# Antibody variants against ribosomal protein uL29

The target is large ribosomal subunit protein uL29 from Planctomycetota.

Target sequence: MKTKELRDLTDDDLQQILDDTCRRLFELRVQAQAERLDAPSELLRSRKLIARIKTVQREKELAHGTVAETNDDESVATAVENGGQE

Starting antibody Fv, numbered sequentially along each chain: VH: EVQLVESGGGLVKPGGSLRLSCAASGFTFSAEWMHWVRQTPEKRLEWVATISVRGKDKYFPDSVKGRFTISRDNAKNSLYLQMNSLRAEDTAVYYCARDLIFDPDDDTFTLEVWGQGTTVTVSS VL: DIVMTQTPLSLSVTPGQPASISCKSSQRLLSSSGNISLNWYLQKPGQSPQLLIYYASNRASGVPDRFSGSGSGTDFTLKISRVEAEDVGVYYCMQSLNTRLTFGGGTKVEIK

Co-folded model of the target and the binder:
């Protein structure tokens, strides 16, 4: 998956790929425990993908918070949470 | 283990149609670019189609553009090649292949995993 | 399209001796990230192609260190330091710039 593609995914697509990749990583660990690890590059590939997805999810989360904080309302004594518009 | 298994090859007359399938297992199919490559009877390798992870981008050489369509079903871990208006020169062994990303910012392709191939024969 | 020219067309090698295969491209194979977009594949008899070398010089996982790739610009070389019986097959170079993939014509390697 290319970097540009990853950032263009919806939140639901990101979460689905994350869940699928975590399931795959678990399968690889079970296989390694039962026998030799057949594809150590698949382990590394899966871990790198998970990390990249989590980074993009965090970036989207911060962007929503940043949008909420740019409101011109000085009356917000409590942090204004993003209403999910973005 | 990572596996790609092609199916749907056969004998077809010129002008006919055929749909190839590629069943993927052992990896996150929805996260990987996929390719079709064919091998002619003369043993030349020819790229046929490429599809992005969501199917938004699709690429073809001029020799098959307009006649072949690539698609994927990520819920079924399946890749497809629809071949229409078949010609004798389309006779080949058709492989599906998984792209390998060593640098996610790089815009090149590496065909790391190949299936076993399925044979298409176009004969009048 | 980028034309890939391989030489020789076939190569007959005594076991244990070195082999060298040339691949020339019609233009430079530098990617947007600065990598050389040149791969080598081996197709053993009765098998599908397998990746040997990516980015001109990097061995794929599980590929013996007797295989090495080199080259820059438009001239690339695959070397086998000591040919073994299992190295028999057809070797292909490939480029993938600009979302278009083209292969060399192949080099058949046999044991004498």
């Amino acid at each position: 998956m290319k970097t540009k593609e990853l950032r263009d995914l919806t939140d639901d697509d990101l979460q689905q790929i994350l869940d699928d990749t975590c399931r795959r990583l678990f399968e690889l660990r079970v296989q390694a425990q039962a026998e030799r690890l057949d594809a150590p590059s698949e382990l590394l590939r899966s871990r790198k993908l998970i990390a990249r997805i989590k980074t993009v999810q965090r970036e989207k989360e911060l962007a929503h918070g940043t949008v909420a904080e740019t409101n011109d309302d000085e009356s917000v004594a409590t942090a204004v949470e993003n209403g999910g518009q973005e | 283990e990572v596996q790609l298994v092609e199916s749907g090859g056969g004998l077809v007359k010129p002008g006919g149609s055929l749909r190839l399938s590629c069943a993927a297992s052992g990896f996150t199919f929805s996260a990987e670019w996929m390719h079709w490559v064919r091998q002619t009877p003369e043993k030349r390798l020819e790229w046929v189609a490429t599809i992005s992870v969501r199917g938004k981008d699709k690429y073809f050489p001029d020799s098959v553009k307009g006649r072949f369509t690539i698609s994927r079903d990520n819920a079924k871990n399946s890749l497809y090649l629809q071949m229409n208006s078949l010609r004798a020169e389309d006779t080949a062994v058709y492989y599906c292949a998984r792209d390998l990303i060593f640098d996610p910012d790089d815009d090149t392709f590496t065909l790391e995993v190949w299936g076993q191939g399925t044979t298409v024969t176009v004969s009048s | 399209d980028i034309v890939m020219t391989q030489t020789p067309l076939s190569l007959s090698v005594t076991p244990g001796q070195p082999a060298s295969i040339s691949c020339k491209s019609s233009q430079r194979l530098l990617s947007s990230s600065g990598n050389i977009s040149l791969n080598w594949y081996l197709q053993k008899p009765g098998q599908s192609p397998q990746l040997l070398i990516y980015y001109a010089s990097n061995r794929a996982s599980g590929v013996p260190d007797r295989f090495s790739g080199s080259g820059s610009g438009t001239d690339f070389t695959l070397k086998i330091s000591r040919v073994e019986a299992e190295d028999v097959g057809v070797y292909y170079c490939m480029q993938s710039l600009n979302t278009r993939l083209t292969f060399g014509g192949g080099t058949k390697v046999e044991i004498k």

All structures and effects on binding here are computed, so they are plausible estimates and not measurements.

## 1. Heavy-chain Trp33 to Thr

With Trp33 to Thr, predicted binding is about unchanged from the starting design, our first baseline. Tryptophan lies against target Lys2 and Glu5 and hydrogen-bonds to Glu5. Threonine only grazes Glu5, and heavy-chain Val53 loses its backbone hydrogen bond to that residue. The contacts do not explain why these losses are tolerated. The baseline keeps Trp33.

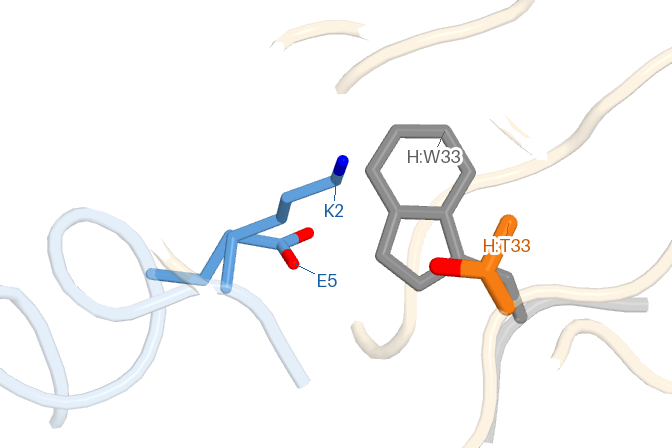
Heavy-chain Trp33 (gray) to Thr (orange), with target Lys2 and Glu5 (blue). Here and below, any dashes link polar atoms that lie close in one sampled model; only those that persist from model to model count as bonds in the text.

## 2. Heavy-chain Arg98 to Gln

Predicted affinity for the Arg98 to Gln variant stays about the same. Arginine forms a salt bridge with target Glu42 but sits near the positive target Arg45. Glutamine, which just brushes Arg45, removes both attraction and repulsion, and the effects may cancel. Arg98 stays.

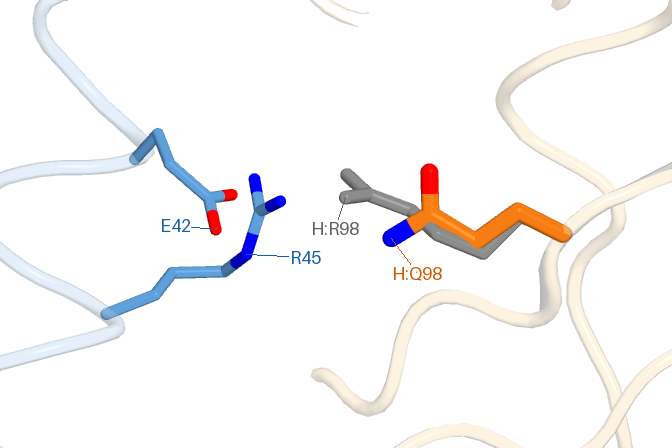
Heavy-chain Arg98 to Gln, with target Glu42 and Arg45.

## 3. Heavy-chain Arg54 to Asn and Asp105 to His

The complex bearing Arg54 to Asn and Asp105 to His is predicted to be looser than the baseline. Arg54 rests on target Leu9 and pairs with target Asp13, while Asp105 hydrogen-bonds to target Thr3. The variant cannot be placed reliably, so losing either set of contacts is only a possible cause. Neither mutation is kept.

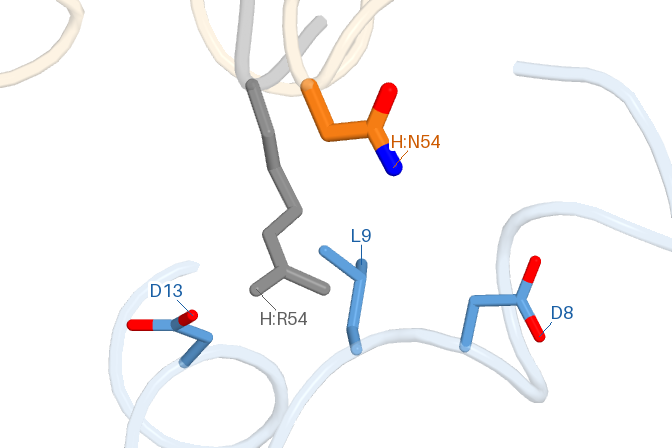
Heavy-chain Arg54 to Asn, with target Asp8, Leu9 and Asp13.

## 4. Heavy-chain Ser52 to His and Asp106 to Tyr

Following Ser52 to His and Asp106 to Tyr, the modelled complex is far less stable. In the baseline, Ser52 skims target Glu5, and Asp106 makes a backbone hydrogen bond with target Lys2. Two rings might crowd this region, but the variant's pose is uncertain and their effects cannot be separated. Both are dropped.

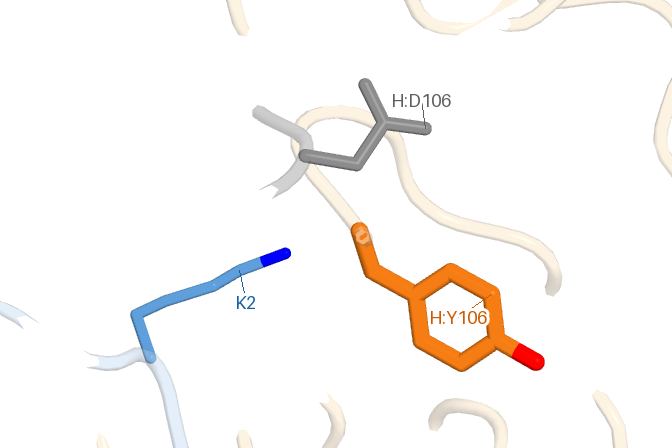
Heavy-chain Asp106 to Tyr, overlaid on the baseline pose, with target Lys2.

## 5. Heavy-chain Leu100 to Asp

The Leu100 to Asp substitution enhances predicted affinity. In CDR-H3, the third heavy-chain binding loop, leucine hardly reaches target Arg45, whereas aspartate forms a salt bridge with it. A close approach between heavy-chain Glu112 and target Glu42, both negative, also disappears. Better charge matching probably explains the gain, and Asp100 enters the baseline.

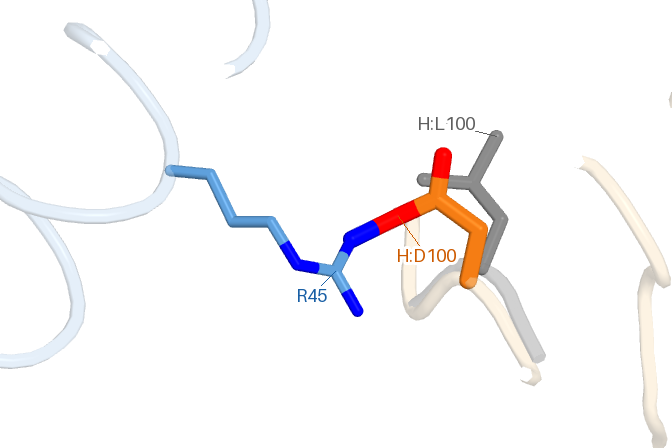
Heavy-chain Leu100 to Asp, with target Arg45.

## 6. Heavy-chain Ser52 to Leu

The Ser52 to Leu variant is expected to lose affinity. Leucine presses against target Glu5, which this CDR-H2 serine only skims. More contact need not help: a hydrocarbon side chain may screen the carboxylate from water without offering a hydrogen bond. Ser52 remains.

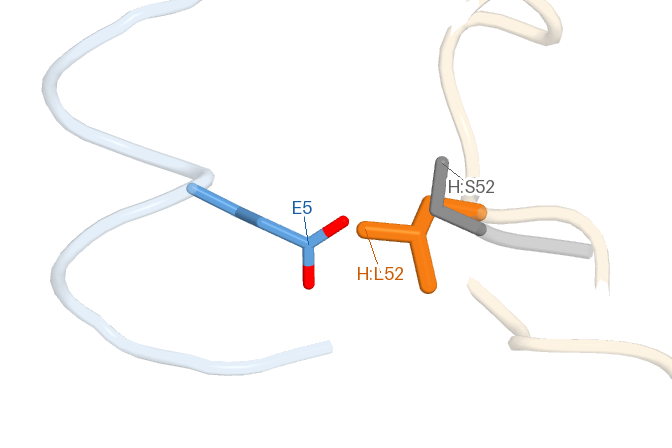
Heavy-chain Ser52 to Leu, with target Glu5.

## 7. Heavy-chain Val53 to Tyr

With Val53 to Tyr, predicted binding deteriorates sharply. Valine fits against target Met1 and Glu5. Tyrosine may be too long for that space, although there is no dependable pose to confirm it. The baseline keeps valine.

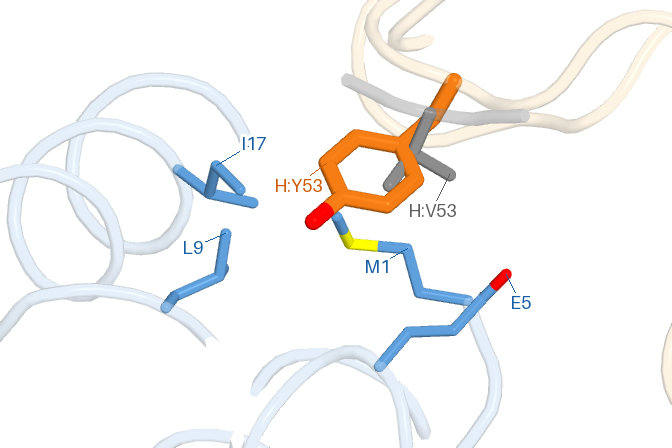
Heavy-chain Val53 to Tyr, with target Met1, Glu5, Leu9 and Ile17.

## 8. Heavy-chain Ile101 to Met

Predicted affinity for the Ile101 to Met variant is roughly level with the baseline. Both side chains lie against target Met1 and Lys2, so one similarly sized hydrophobic residue seems to stand in for the other. The mutation is not carried forward.

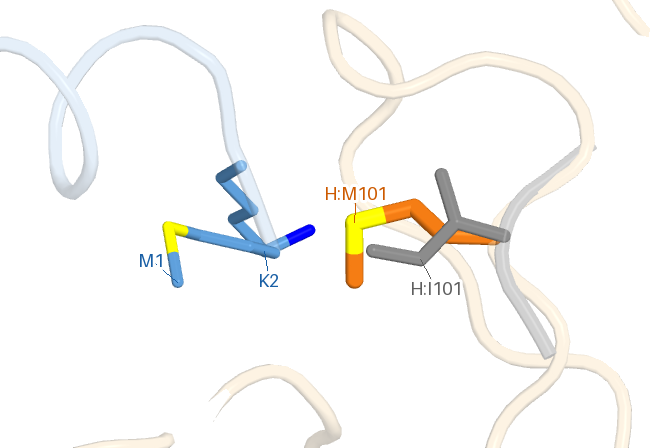
Heavy-chain Ile101 to Met, with target Met1 and Lys2.

## 9. Heavy-chain Asp107 to Asn

The modelled complex bearing Asp107 to Asn is about as tight as the baseline. Aspartate has only marginal contact with target Lys2, and asparagine has no consistent target partner, suggesting that this charge contributes little. Asp107 stays.

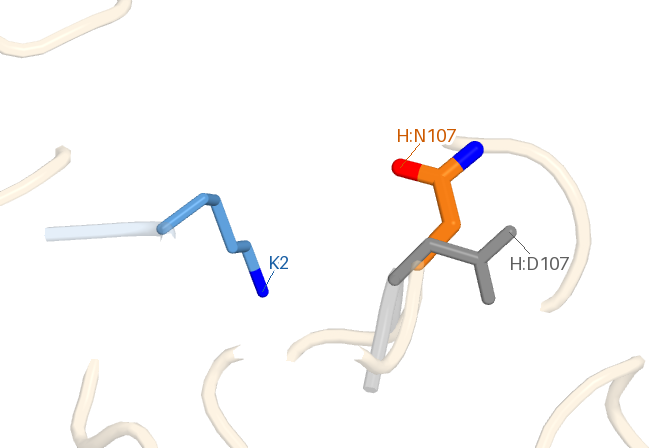
Heavy-chain Asp107 to Asn, with target Lys2.

## 10. Heavy-chain Asp99 to Tyr and Asp100 to Lys

Following Asp99 to Tyr and Asp100 to Lys, the complex is predicted to be much less stable. Both aspartates engage target Arg45, Asp99 through a backbone hydrogen bond and Asp100 through a salt bridge. Lysine could repel that arginine and tyrosine could disturb the loop, but no reliable pose emerges. Both are discarded.

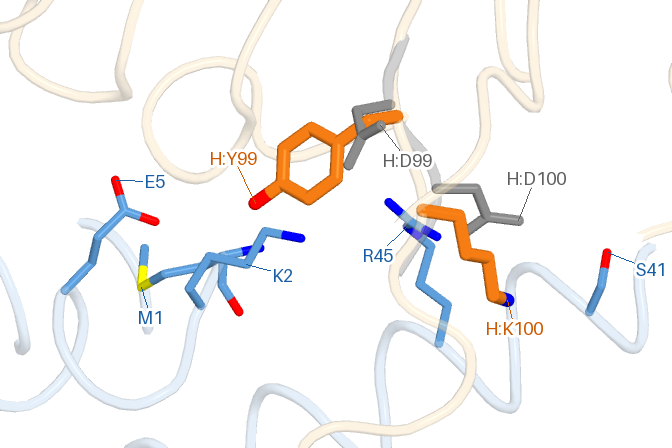
Heavy-chain Asp99 to Tyr and Asp100 to Lys, overlaid on the baseline pose, with target residues including Lys2 and Arg45.

## 11. Heavy-chain Ser52 to Ala and Arg54 to Glu

Together, Ser52 to Ala and Arg54 to Glu greatly reduce predicted affinity. Ser52 scarcely meets target Glu5, while Arg54 contacts target Leu9 and forms a salt bridge with target Asp13. Placing one acid opposite another is a plausible cause, though the pose is unresolved and alanine may contribute. The baseline stands.

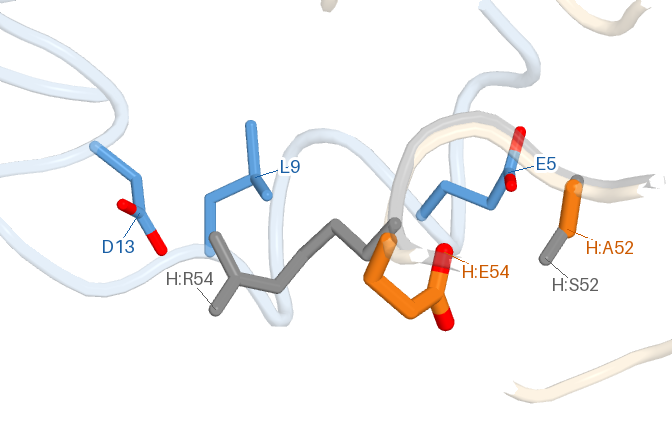
Heavy-chain Ser52 to Ala and Arg54 to Glu, overlaid on the baseline pose, with target Glu5, Leu9 and Asp13.

## 12. Heavy-chain Ala31 to Val and Ile101 to Asn

The variant with Ala31 to Val and Ile101 to Asn is expected to gain affinity. In CDR-H1, valine keeps alanine's backbone-to-backbone hydrogen bond with target Met1 and adds hydrophobic contact with target Met1 and Leu49. Asparagine trades isoleucine's packing against target Met1 and Lys2 for a hydrogen bond to the Met1 backbone. Either or both could be responsible, and both join the baseline.

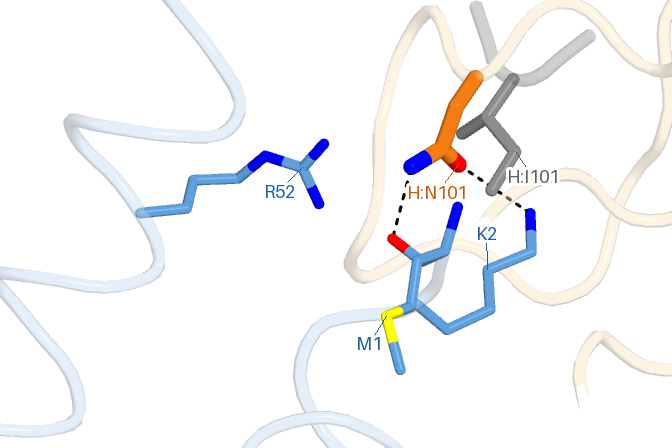
Heavy-chain Ile101 to Asn, with target Met1, Lys2 and Arg52.

## 13. Heavy-chain Arg98 to Glu

With Arg98 to Glu, computed binding weakens. The salt bridge to target Glu42 goes, and packing against target Arg45 dwindles to a light touch, with no new ion pair. Since neutral glutamine is tolerated on an earlier baseline, the trouble may be a negative charge near Glu42. Arg98 is retained.

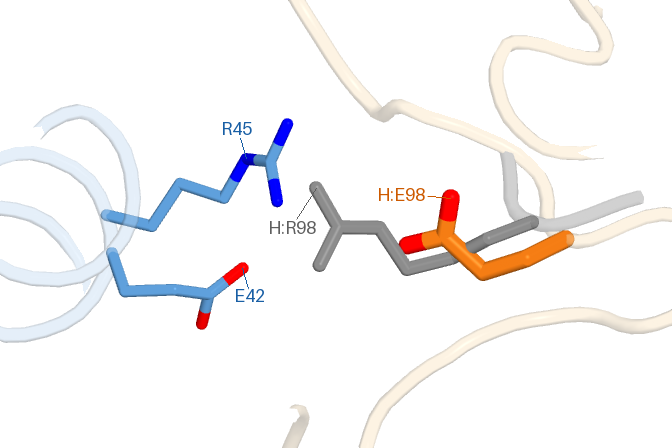
Heavy-chain Arg98 to Glu, with target Glu42 and Arg45.

## 14. Heavy-chain Val53 to Phe

Predicted affinity for the Val53 to Phe variant goes down. The ring keeps valine's contacts with target Met1 and Glu5 and reaches target Leu6 and Leu9, while new hydrogen bonds form nearby. However, heavy-chain Trp33 loses its packing against Glu5, and heavy-chain Arg54 loses its salt bridge to target Asp13. As may happen with tyrosine, a large ring seems to unsettle its neighbors. Val53 stays.

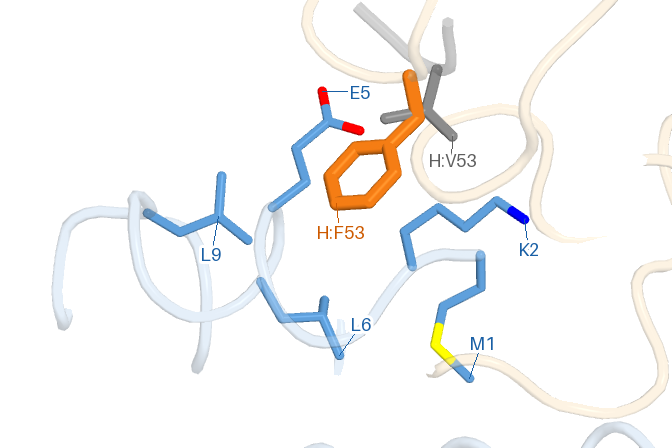
Heavy-chain Val53 to Phe, with target Met1, Lys2, Glu5, Leu6 and Leu9.

## 15. Heavy-chain Arg98 to Gln and Asn101 to Phe

The complex bearing Arg98 to Gln and Asn101 to Phe is modelled as looser than the baseline. Glutamine gives up the salt bridge to target Glu42. Phenylalanine spreads across target Met1, Arg45, Lys48, Leu49 and Arg52, with a backbone hydrogen bond to Arg52, but forfeits asparagine's bond to Met1. Heavy-chain Asp106 also loses its backbone hydrogen bond with target Lys2. Glutamine's earlier neutrality casts suspicion on the ring, though the baselines differ. Neither is kept.

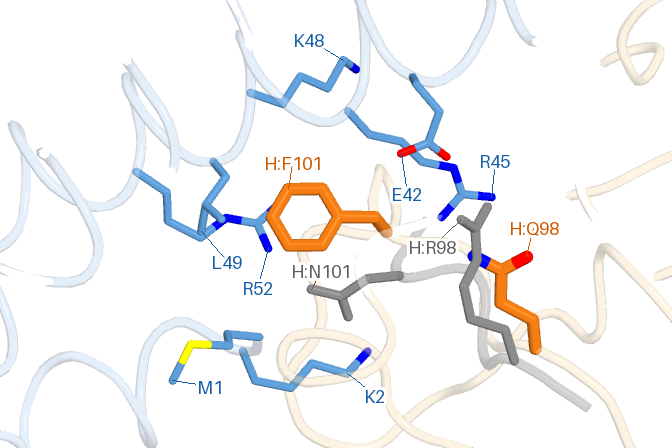
Heavy-chain Arg98 to Gln and Asn101 to Phe, with target residues including Met1, Glu42, Arg45 and Arg52.

## 16. Heavy-chain Thr28 to Leu

The Thr28 to Leu substitution raises predicted affinity. In the baseline, this CDR-H1 threonine only grazes target Arg24. Leucine settles against Asp20 and Thr21 on a target helix, and heavy-chain Asp100 gains a backbone hydrogen bond with target Arg45. The longer side chain probably covers the helix surface better. Leu28 joins the baseline.

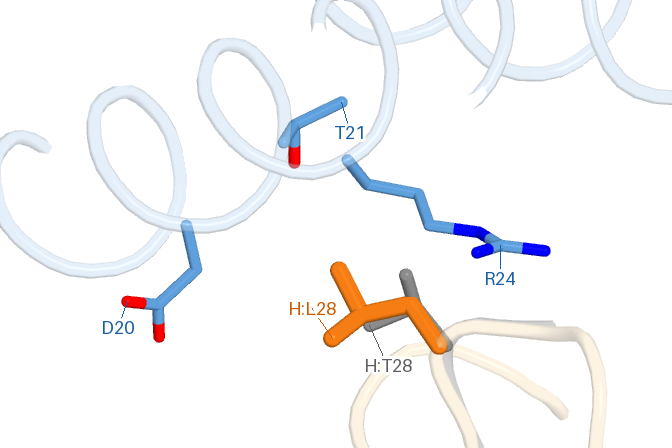
Heavy-chain Thr28 to Leu, with target Asp20, Thr21 and Arg24.

## 17. Heavy-chain Pro104 to Val

The Pro104 to Val variant is expected to keep roughly the baseline's affinity. Both residues lean on target Arg52 and make a backbone-to-backbone hydrogen bond with target Thr3, so proline's ring appears dispensable. An added backbone hydrogen bond between heavy-chain Asp103 and target Lys2 brings no evident benefit. Pro104 remains.

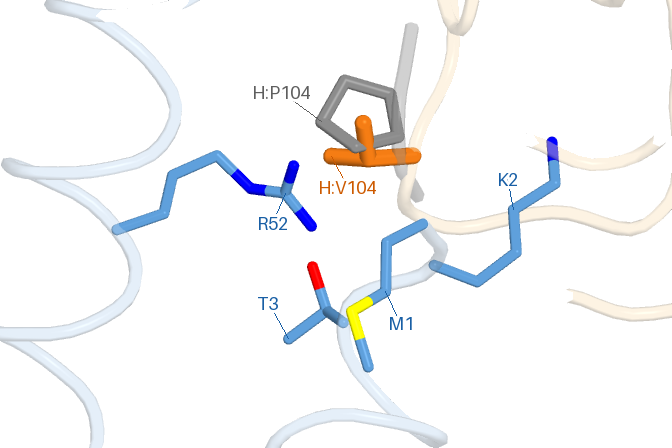
Heavy-chain Pro104 to Val, with target Met1, Lys2, Thr3 and Arg52.

## What the target wants from a binder

The best design carries heavy-chain Thr28 to Leu, Ala31 to Val, Leu100 to Asp and Ile101 to Asn. Its predicted binding is far better than the starting design's, and its interface is modelled with moderate confidence.

Final sequence: VH: EVQLVESGGGLVKPGGSLRLSCAASGFLFSVEWMHWVRQTPEKRLEWVATISVRGKDKYFPDSVKGRFTISRDNAKNSLYLQMNSLRAEDTAVYYCARDDNFDPDDDTFTLEVWGQGTTVTVSS VL: DIVMTQTPLSLSVTPGQPASISCKSSQRLLSSSGNISLNWYLQKPGQSPQLLIYYASNRASGVPDRFSGSGSGTDFTLKISRVEAEDVGVYYCMQSLNTRLTFGGGTKVEIK

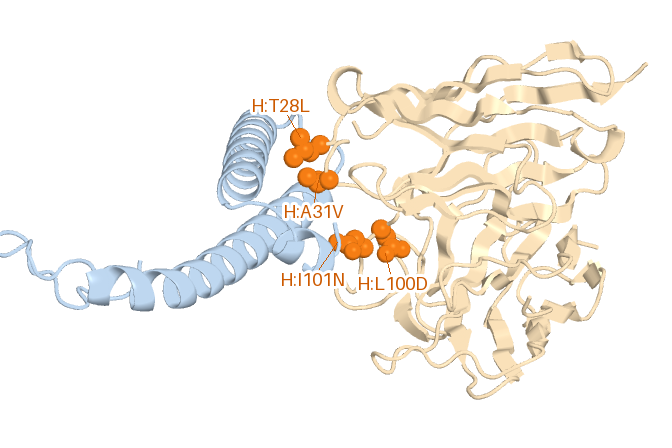
The final complex, with the target pale blue, the binder pale orange and side chains that differ from the start as orange spheres.

The predictions favor an interface carried by the heavy chain, which holds the target's first residues through hydrogen bonds, many involving backbone. Heavy-chain Val31 and Asn101, favored as a pair, meet target Met1, while heavy-chain Pro104, Asp105, Asp106 and Thr108 engage target Lys2 and Thr3. Aliphatic side chains suit the packing sites: leucine at heavy-chain position 28 and valine at 31 and 53.

They also favor matching charges locally. Heavy-chain Arg54 faces target Asp13, and heavy-chain Glu32 and Asp100 face target Arg45, although Asp100's contact in the final model is a backbone hydrogen bond. Heavy-chain position 98, near target Glu42, accepts arginine or, in the starting design, glutamine.

On the heavy chain, the predictions argue against bulk at 52, aromatic rings at 53 and an acid at 98. Paired mutations suggest, less firmly, avoiding charge reversal at 54 or 100 and phenylalanine at 101. Extra contact is not favored in itself, particularly when it displaces existing salt bridges or hydrogen bonds.